Substitutions in a minibinder against a bacterial DUF4911 protein

A helical methionine lay in the middle of the site, within reach of two binder helices, with charged residues beside it and a stretch of strand nearby. The target was a bacterial DUF4911 domain-containing protein, possibly represented by just one domain, and the binder was a 93-residue helical minibinder. Every structure and every effect on binding described here was computed, not measured.

Target sequence: MKFLTTFKISKGFDGWLQLIDDLQPYMDKYGYKMLFASTNDDETVVYDLGEANDPDMAMKMLSEPDVINMRKEAGVDLESQEVLSTISKHKIW

Starting binder sequence: SEKAERVRKAVEEYFRKTKERLKESVKKLNDDDIRIVVKPEISYFKAFLRYVMGPGGSEEVFQAYLRDFIRMVTAIADEQMRERAKRRGLKNN

Backbone model:
């Protein structure tokens, strides 16, 4: 199942991309894959498209204390996170 | 209807899986982080609910399921925070 999500960041998009690299072992463990990510002009908001094998496991990953702390340290405003929609189809040209 | 019954079954399974996982997850989190993870739980369920009900779904039914889900996740969070507060009180005495 694919989810389009948004959240605020305070340390820029490159810092967030480094977080995603650092989270790779957790994403592998919980069956989550980052398909696409983008940011606004000020690099204060992220829009990402993720694919979860099981939404329940994706939520388990996000609830891990280490993942919470890593996201906070990278500048993610965890309370700002929203799922905008499930996504059935996507294409990148 | 058959569609309404498929939606009901899908929602009941989502509730069951979330209850089992969230009860376990909150034991590992401090009180601030428990409050933080409740928000994405609701946001993910909301997106899932829109998906399974489809574009013709009743808004009244949507709000009823959403309200029940919010009640469930907040009750789990509140119970854990209450139990932790009791343990802190015993330790301080």
């Amino acid at each position: 199942m694919k989810f389009l999500t948004t959240f605020k960041i305070s340390k820029g998009f490159d810092g967030w991309l480094q977080l995603i690299d650092d989270l790779q072992p957790y994403m592998d463990k919980y069956g989550y894959k980052m398909l696409f990510a983008s940011t606004n002009d000020d690099e204060t908001v992220v829009y990402d498209l993720g694919e979860a094998n099981d939404p329940d496991m994706a939520m388990k990953m996000l609830s891990e204390p280490d993942v919470i702390n890593m996201r906070k340290e990278a500048g993610v405003d965890l309370e700002s996170q929203e799922v905008l929609s499930t996504i059935s189809k996507h294409k990148i040209w | 209807s058959e569609k309404a019954e498929r939606v009901r079954k899908a929602v009941e399974e989502y509730f069951r899986k979330t209850k089992e996982r969230l009860k376990e997850s909150v034991k590992k989190l401090n009180d601030d982080d428990i409050r933080i993870v409740v928000k994405p739980e609701i946001s993910y369920f909301k997106a899932f609910l829109r998906y399974v009900m489809g574009p013709g779904g009743s808004e009244e039914v949507f709000q009823a399921y959403l309200r029940d889900f919010i009640r469930m996740v907040t009750a789990i969070a509140d119970e854990q925070m209450r139990e932790r507060a009791k343990r802190r009180g015993l330790k301080n005495n």

In the starting model, Lys17 and Arg21 on the binder's first helix formed salt bridges with target Asp54 and Asp56, respectively. The second helix ran from target Ile68 and Lys72, past Leu78 and the central Met59, to Val83, Met1 and Thr86 on the strands. Each step altered the running best and was compared with it.

The first step, S25D+Y51H, was predicted to improve binding. On the first helix, Ser25 had only grazed target Ser63, whereas Asp25 rested against it and formed a salt bridge with target Lys60. On the second helix, His51 kept the tyrosine's contacts with target Met1 and Thr86. The new charge pair was a plausible source of the gain, even though binder Lys28 now lay near the same target lysine, but neither substitution was tested alone. Both were carried forward.

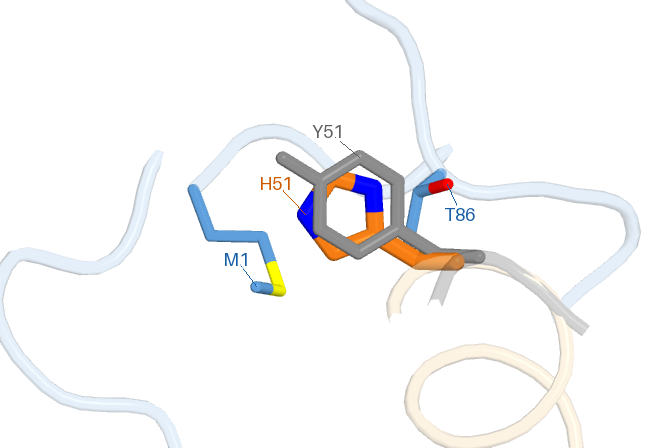
Y51H is shown with target Met1 and Thr86, with the old side chain in gray, the new one in orange and the target residues in blue. Each close-up shows one of several predicted models, with close polar atoms joined by dashes; some don't hold up in repeat predictions, and the text doesn't count them.

K17N+K28I gave a far poorer predicted binder. Binder Lys17 had paired with target Asp54 and leaned on Asp56, while binder Lys28 had offered only a like charge near target Lys60. The variant could not be placed reliably on the target, so its contacts were unknown. Removing a positive charge from an acidic patch seemed the likelier cause.

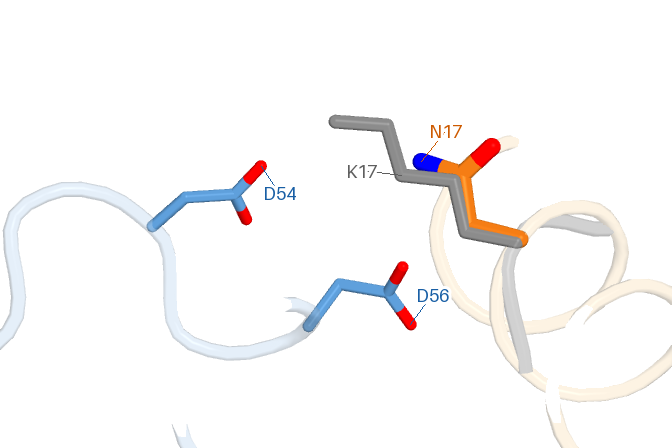
K17N is shown near target Asp54 and Asp56, with the variant laid onto the earlier design's pose.

A47E+F48D, on the second helix, was expected to hurt. Ala47 had sat against target Phe3 and Val83; the glutamate kept Val83 but left Phe3 for Leu84 and Ser85. Asp48 still touched target Met1, as the phenylalanine had. Two carboxylates on this largely nonpolar surface probably paid a cost for shedding water, with no salt bridge in return.

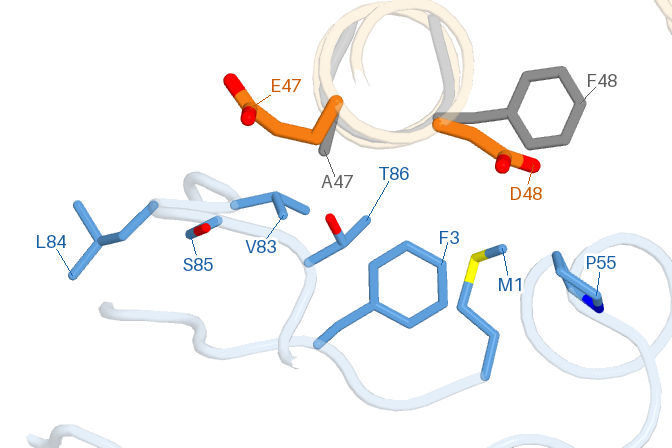
A47E+F48D is shown with target Met1, Phe3, Pro55 and Val83 through Thr86.

With D25E+P40E, the design was predicted to bind far worse. Glu25 still touched target Lys60 but lost the salt bridge and the contact with Ser63. On the second helix, Pro40 had lain against target Met59, and Glu40 found no lasting partner. The binder shifted as a whole, its Leu29 leaving target Ile68 and its His51 leaving target Met1, and this step could not divide the damage between the substitutions.

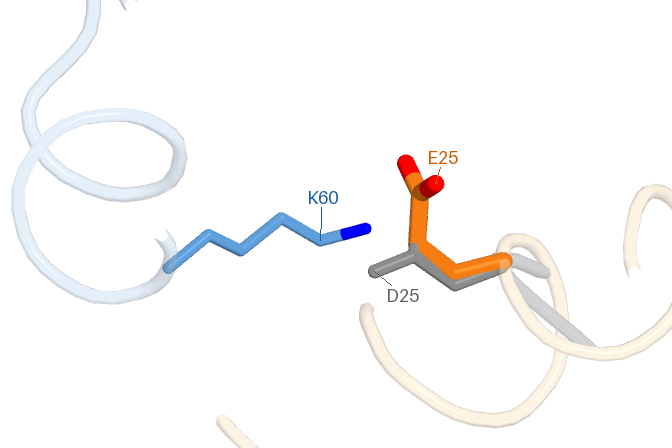
D25E is shown beside target Lys60, with the old binder laid onto the new pose.

R21K was predicted to impair binding severely. Binder Arg21 had formed a salt bridge with target Asp56, hydrogen-bonded to that residue's backbone, and lain along Met59 and Lys60. Lysine kept only the Lys60 contact and paired with target Glu64 instead. Since the charge was unchanged, the loss pointed to arginine's flat guanidinium group, which can donate hydrogen bonds in several directions at once.

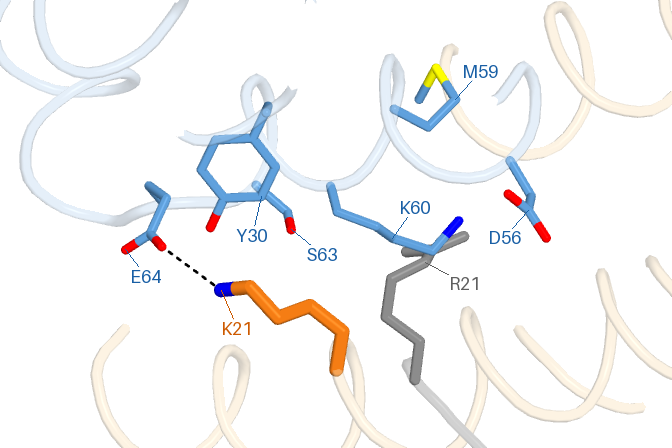
R21K is shown among target Asp56, Met59, Lys60, Ser63 and Glu64.

D25E alone was expected to make a much weaker binder. Glu25 stayed against target Ser63, but it lost the salt bridge to Lys60 and came close to the negative charge of Glu64. Binder Leu29 also parted from target Ile68. One extra methylene apparently traded attraction for repulsion, and it could have been enough to explain the earlier result with P40E.

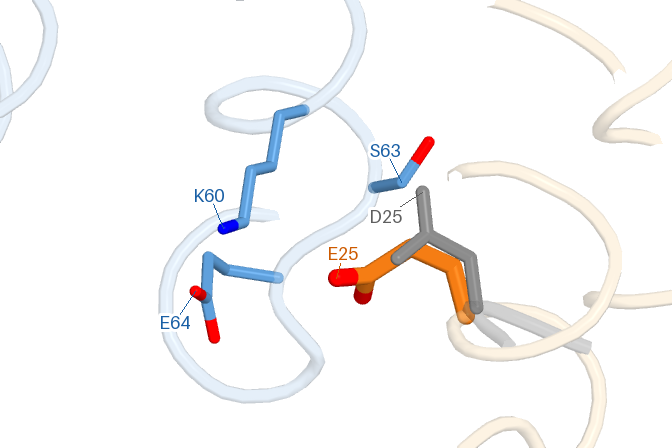
D25E is shown with target Lys60, Ser63 and Glu64.

The next step, I36R, produced a poorer predicted binder. Ile36, early in the second helix, had nestled against target Leu78 and Glu79. Arginine retained both neighbors but brought a positive charge near target Lys72, and binder Arg21 lost some packing against target Asp56. A nonpolar side chain seemed better suited to a spot bordered by a leucine and a lysine.

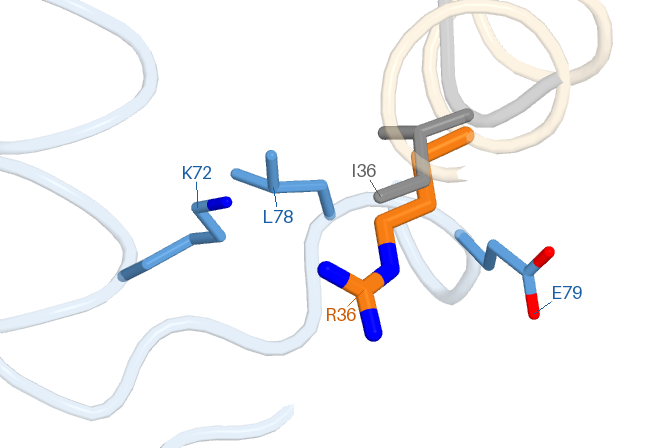
I36R is shown with target Lys72, Leu78 and Glu79.

L29F, in the loop between the first two helices, was predicted to bind worse. Leucine had touched target Pro65 and Ile68, whereas the ring touched Ser63 and Ile68. Binder Tyr14 and Tyr44 picked up contacts with target Pro55 and Ala58, but binder Arg21 lost its packing and backbone hydrogen bond with target Asp56. The bulkier residue may have nudged the first helix out of a more valuable interaction.

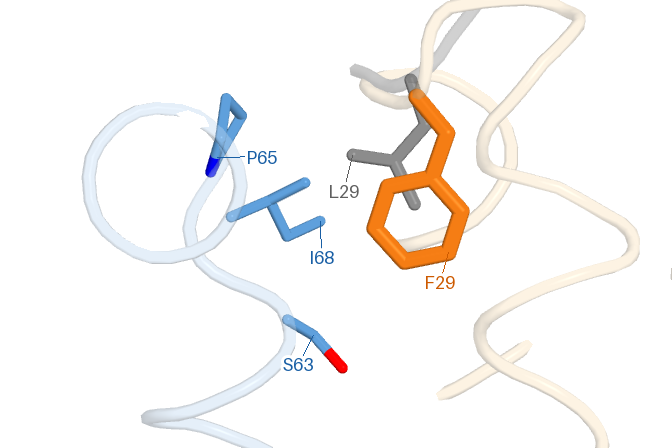
L29F is shown with target Ser63, Pro65 and Ile68.

T18R+I36T was expected to hurt greatly. On the first helix, Thr18 had scarcely reached target Asp56. Arg18 made a salt bridge and a backbone hydrogen bond with it and touched Met59, but binder Arg21 lost its own hydrogen bond and its hold on target Met59 and Lys60. The smaller, more polar Thr36 also gave up target Leu78. Competition between the arginines, lost nonpolar contact or both could have been responsible.

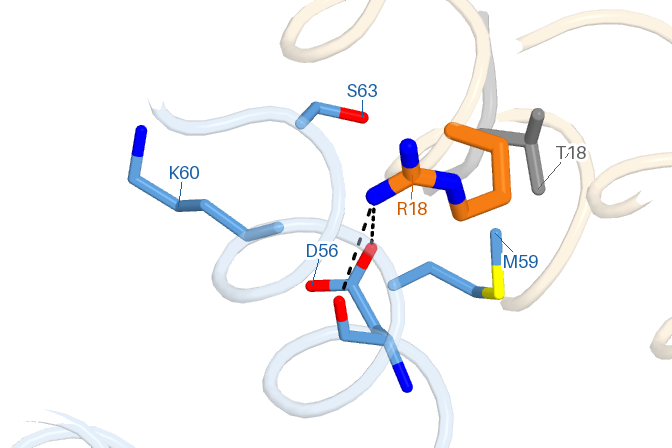
T18R is shown with target Asp56, Met59, Lys60 and Ser63.

F48T+H51E left predicted binding about the same. Thr48 maintained the contact with target Met1, while Glu51 left Met1 and hydrogen-bonded to target Thr86. Farther away, binder Ile36 lost touch with target Glu79. This end of the second helix appeared to tolerate some polar replacements, perhaps because gains offset losses. The pair was not carried forward.

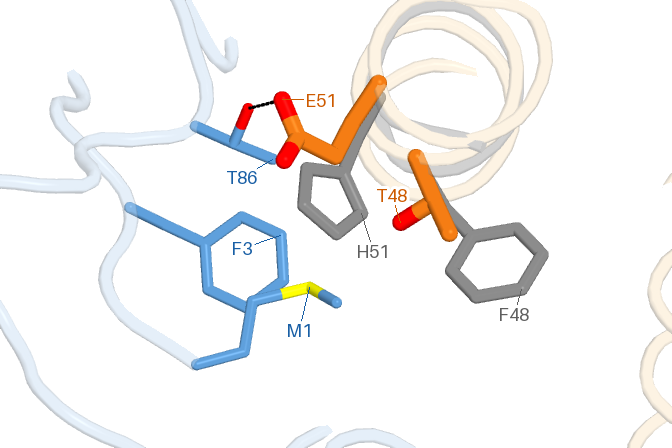
F48T+H51E is shown with target Met1, Phe3 and Thr86.

K28F was expected to make little difference. It removed the binder's positive charge near target Lys60, but the ring only brushed target Pro65, and the contacts of binder Leu29 with target Ile68 and binder Ile36 with target Glu79 lapsed. Either the repulsion was mild or those losses cancelled the relief. That Lys28 could be replaced also added to the suspicion against K17N in the earlier pair.

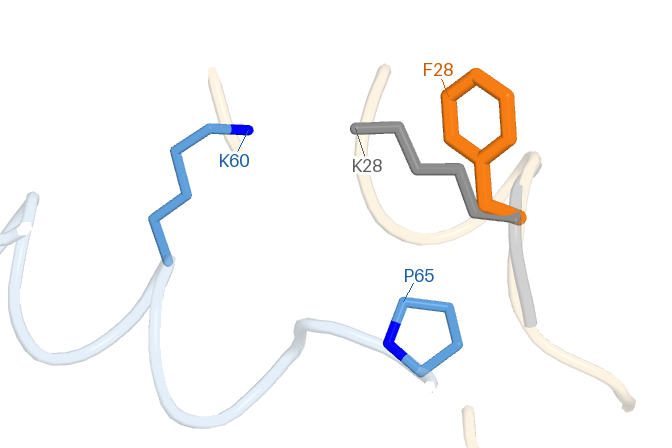
K28F is shown with target Lys60 and Pro65.

The R21K+K39A variant was a far poorer predicted binder. This time Lys21 stayed against target Asp56, Met59 and Lys60, but without the arginine's salt bridge or hydrogen bond. On the second helix, Lys39 had hydrogen-bonded to the backbone of target Glu79, and alanine made no lasting contact. Because R21K alone had already been so costly, the share of K39A remained unclear.

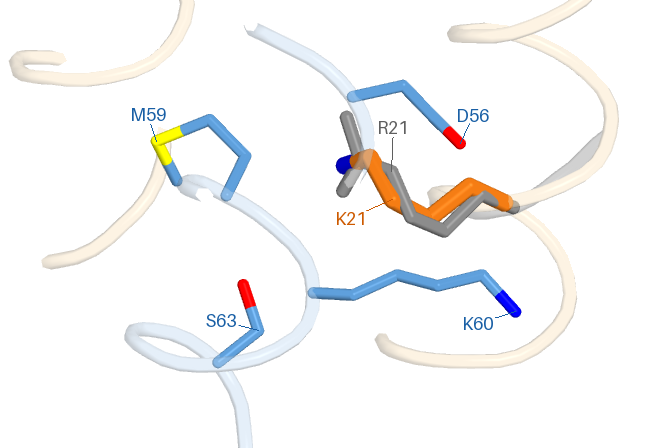
R21K is shown with target Asp56, Met59, Lys60 and Ser63.

S43I+Y65T was expected to help. Ser43, midway along the second helix, had hydrogen-bonded to the backbone of target Val83. Isoleucine gave up that bond and spread across target Gln81, Glu82 and Val83. Around it, binder Lys39 gained a hydrogen bond to the target's Gln81 backbone and a salt bridge with Glu82, and binder Tyr44 hydrogen-bonded to Gln81, although binder Leu29 and Ile36 let go of target Ile68 and Glu79. Position 65, on the third helix, had no stable contact before or after. A closer fit around Ile43 was therefore the likelier explanation, though it was not isolated. Both substitutions joined the running best.

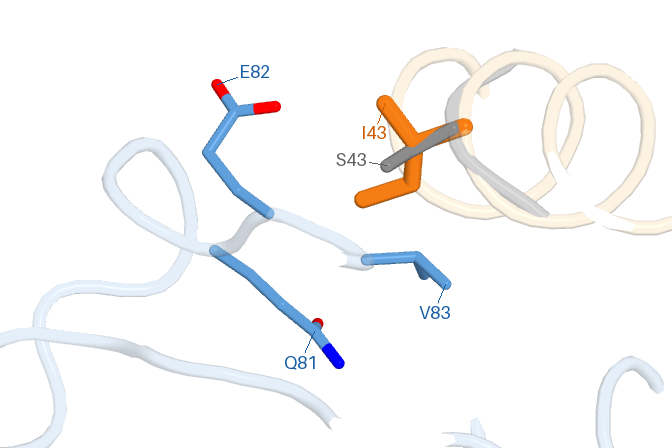
S43I is shown with target Gln81, Glu82 and Val83.

On this new background, Y14E+R21K was predicted to bind far worse. Tyr14, on the first helix, had made only glancing contact with target Pro55, while binder Arg21 had still gripped target Asp56. No dependable arrangement emerged for the variant. An added negative charge near the target's acidic patch may have compounded the loss of the arginine, but there were no contacts to confirm it.

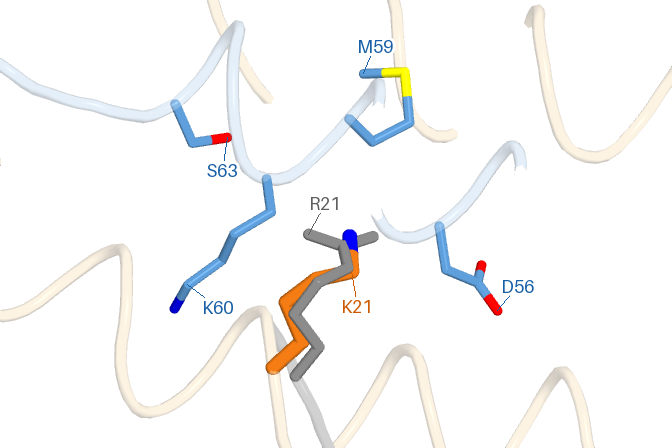
The R21K substitution of Y14E+R21K is shown with target Asp56, Met59, Lys60 and Ser63.

R21K by itself was again expected to give a much weaker binder. As in the earlier single substitution, lysine abandoned target Asp56 and Met59, stayed against Lys60 and paired with Glu64. Binder Lys17 gained a salt bridge with target Asp56, but neither this nor the contacts around binder Ile43 appeared to make up for the arginine.

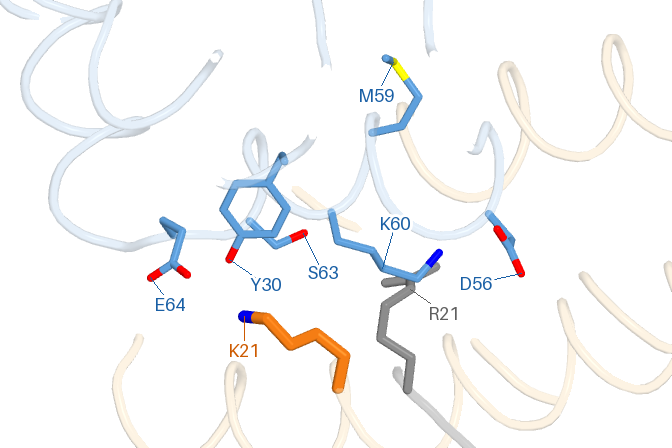
R21K is shown with target Tyr30, Asp56, Met59, Lys60, Ser63 and Glu64.

K17R+H51S was predicted to impair binding. Arg17 formed salt bridges with both target Asp54 and Asp56, where lysine had bridged only to Asp54. Ser51 kept target Thr86 but no longer reached Met1. That loss might have mattered, yet Glu51 had also left Met1 in a pair with no net effect, so the contacts did not settle the cause.

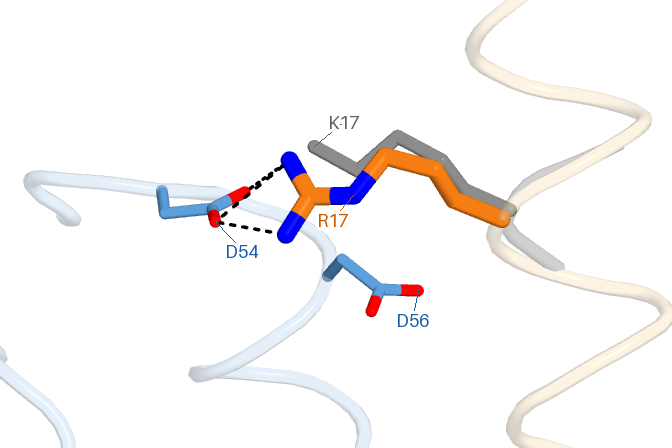
K17R is shown with target Asp54 and Asp56.

D25L+H51N yielded a far poorer predicted binder. Leu25 touched target Ser63 just as the aspartate had, and Asn51 kept target Thr86 while losing Met1. Binder Tyr44 gained a contact with target Leu62. The salt bridge from binder Asp25 to target Lys60 was absent from the model of this running best, so the contacts explained the size of the drop poorly. Leucine may simply have suited the charged surroundings less well than a short acid.

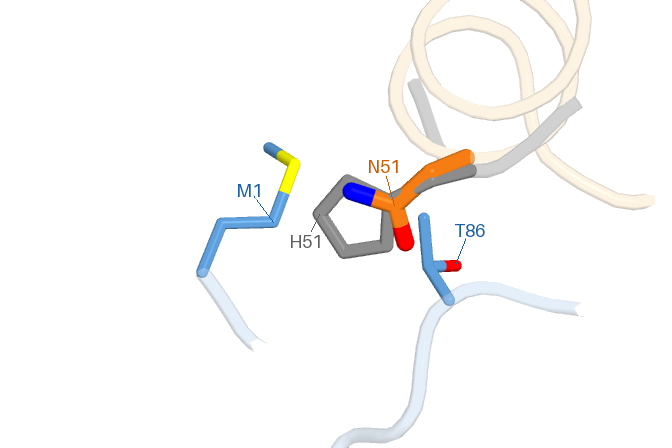
H51N is shown with target Met1 and Thr86.

With P40F, the design was predicted to bind better. In the running best, Pro40 had only skimmed target Met59, Leu62 and Gln81. Phenylalanine settled against target Leu78 and Gln81, and binder Tyr44, a helical turn away, gained contact with target Leu62. The ring probably filled space that proline had left open, and restoring a backbone amide hydrogen may also have steadied the helix. The substitution was kept.

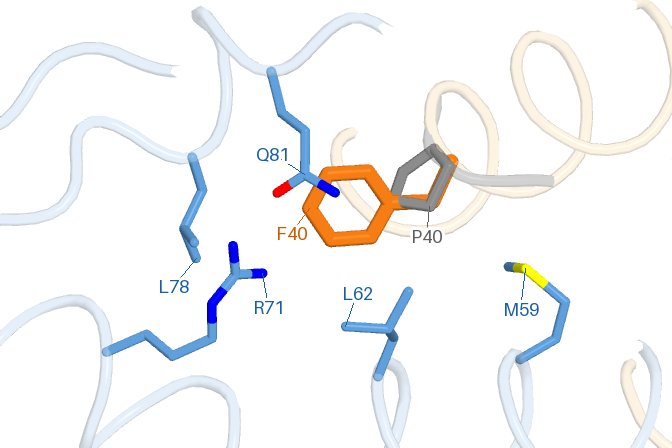
P40F is shown with target Met59, Leu62, Arg71, Leu78 and Gln81.

The best design overall carried S25D+P40F+S43I+Y51H+Y65T. It was predicted to bind far better than the start, and its interface was modelled with confidence.

Final binder sequence: SEKAERVRKAVEEYFRKTKERLKEDVKKLNDDDIRIVVKFEIIYFKAFLRHVMGPGGSEEVFQATLRDFIRMVTAIADEQMRERAKRRGLKNN

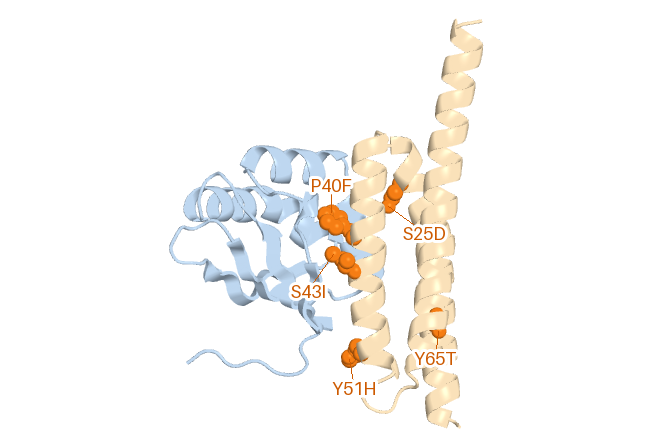
The whole final complex is shown with the target in pale blue, the binder in pale orange and the side chains that differ from the start as orange spheres.

On the binder's first helix, the predictions favored charges of a particular shape. The clearest case was Arg21, which engaged both the side chain and the backbone of target Asp56, and for which lysine never served. Position 25 favored aspartate beside target Lys60 and Ser63, with glutamate disfavored alone and leucine as part of a pair. Lysine at 17, facing target Asp54, was best left in place, though that evidence came only from paired substitutions.

On the second helix, the predictions favored nonpolar bulk: Ile36 and Phe40 against target Leu78, and probably Ile43 across target Gln81 to Val83. Binder Lys39 added polar contacts there, and binder Tyr44, never varied, lay against target Phe3, Met59, Leu62 and Val83. Binder positions 28, 48 and 51 tolerated some change. The models argued against arginine at 36, paired acids at 47 and 48, and changes that loosened the hold of binder Arg21 on target Asp56, as L29F and T18R+I36T did, even when new contacts appeared elsewhere.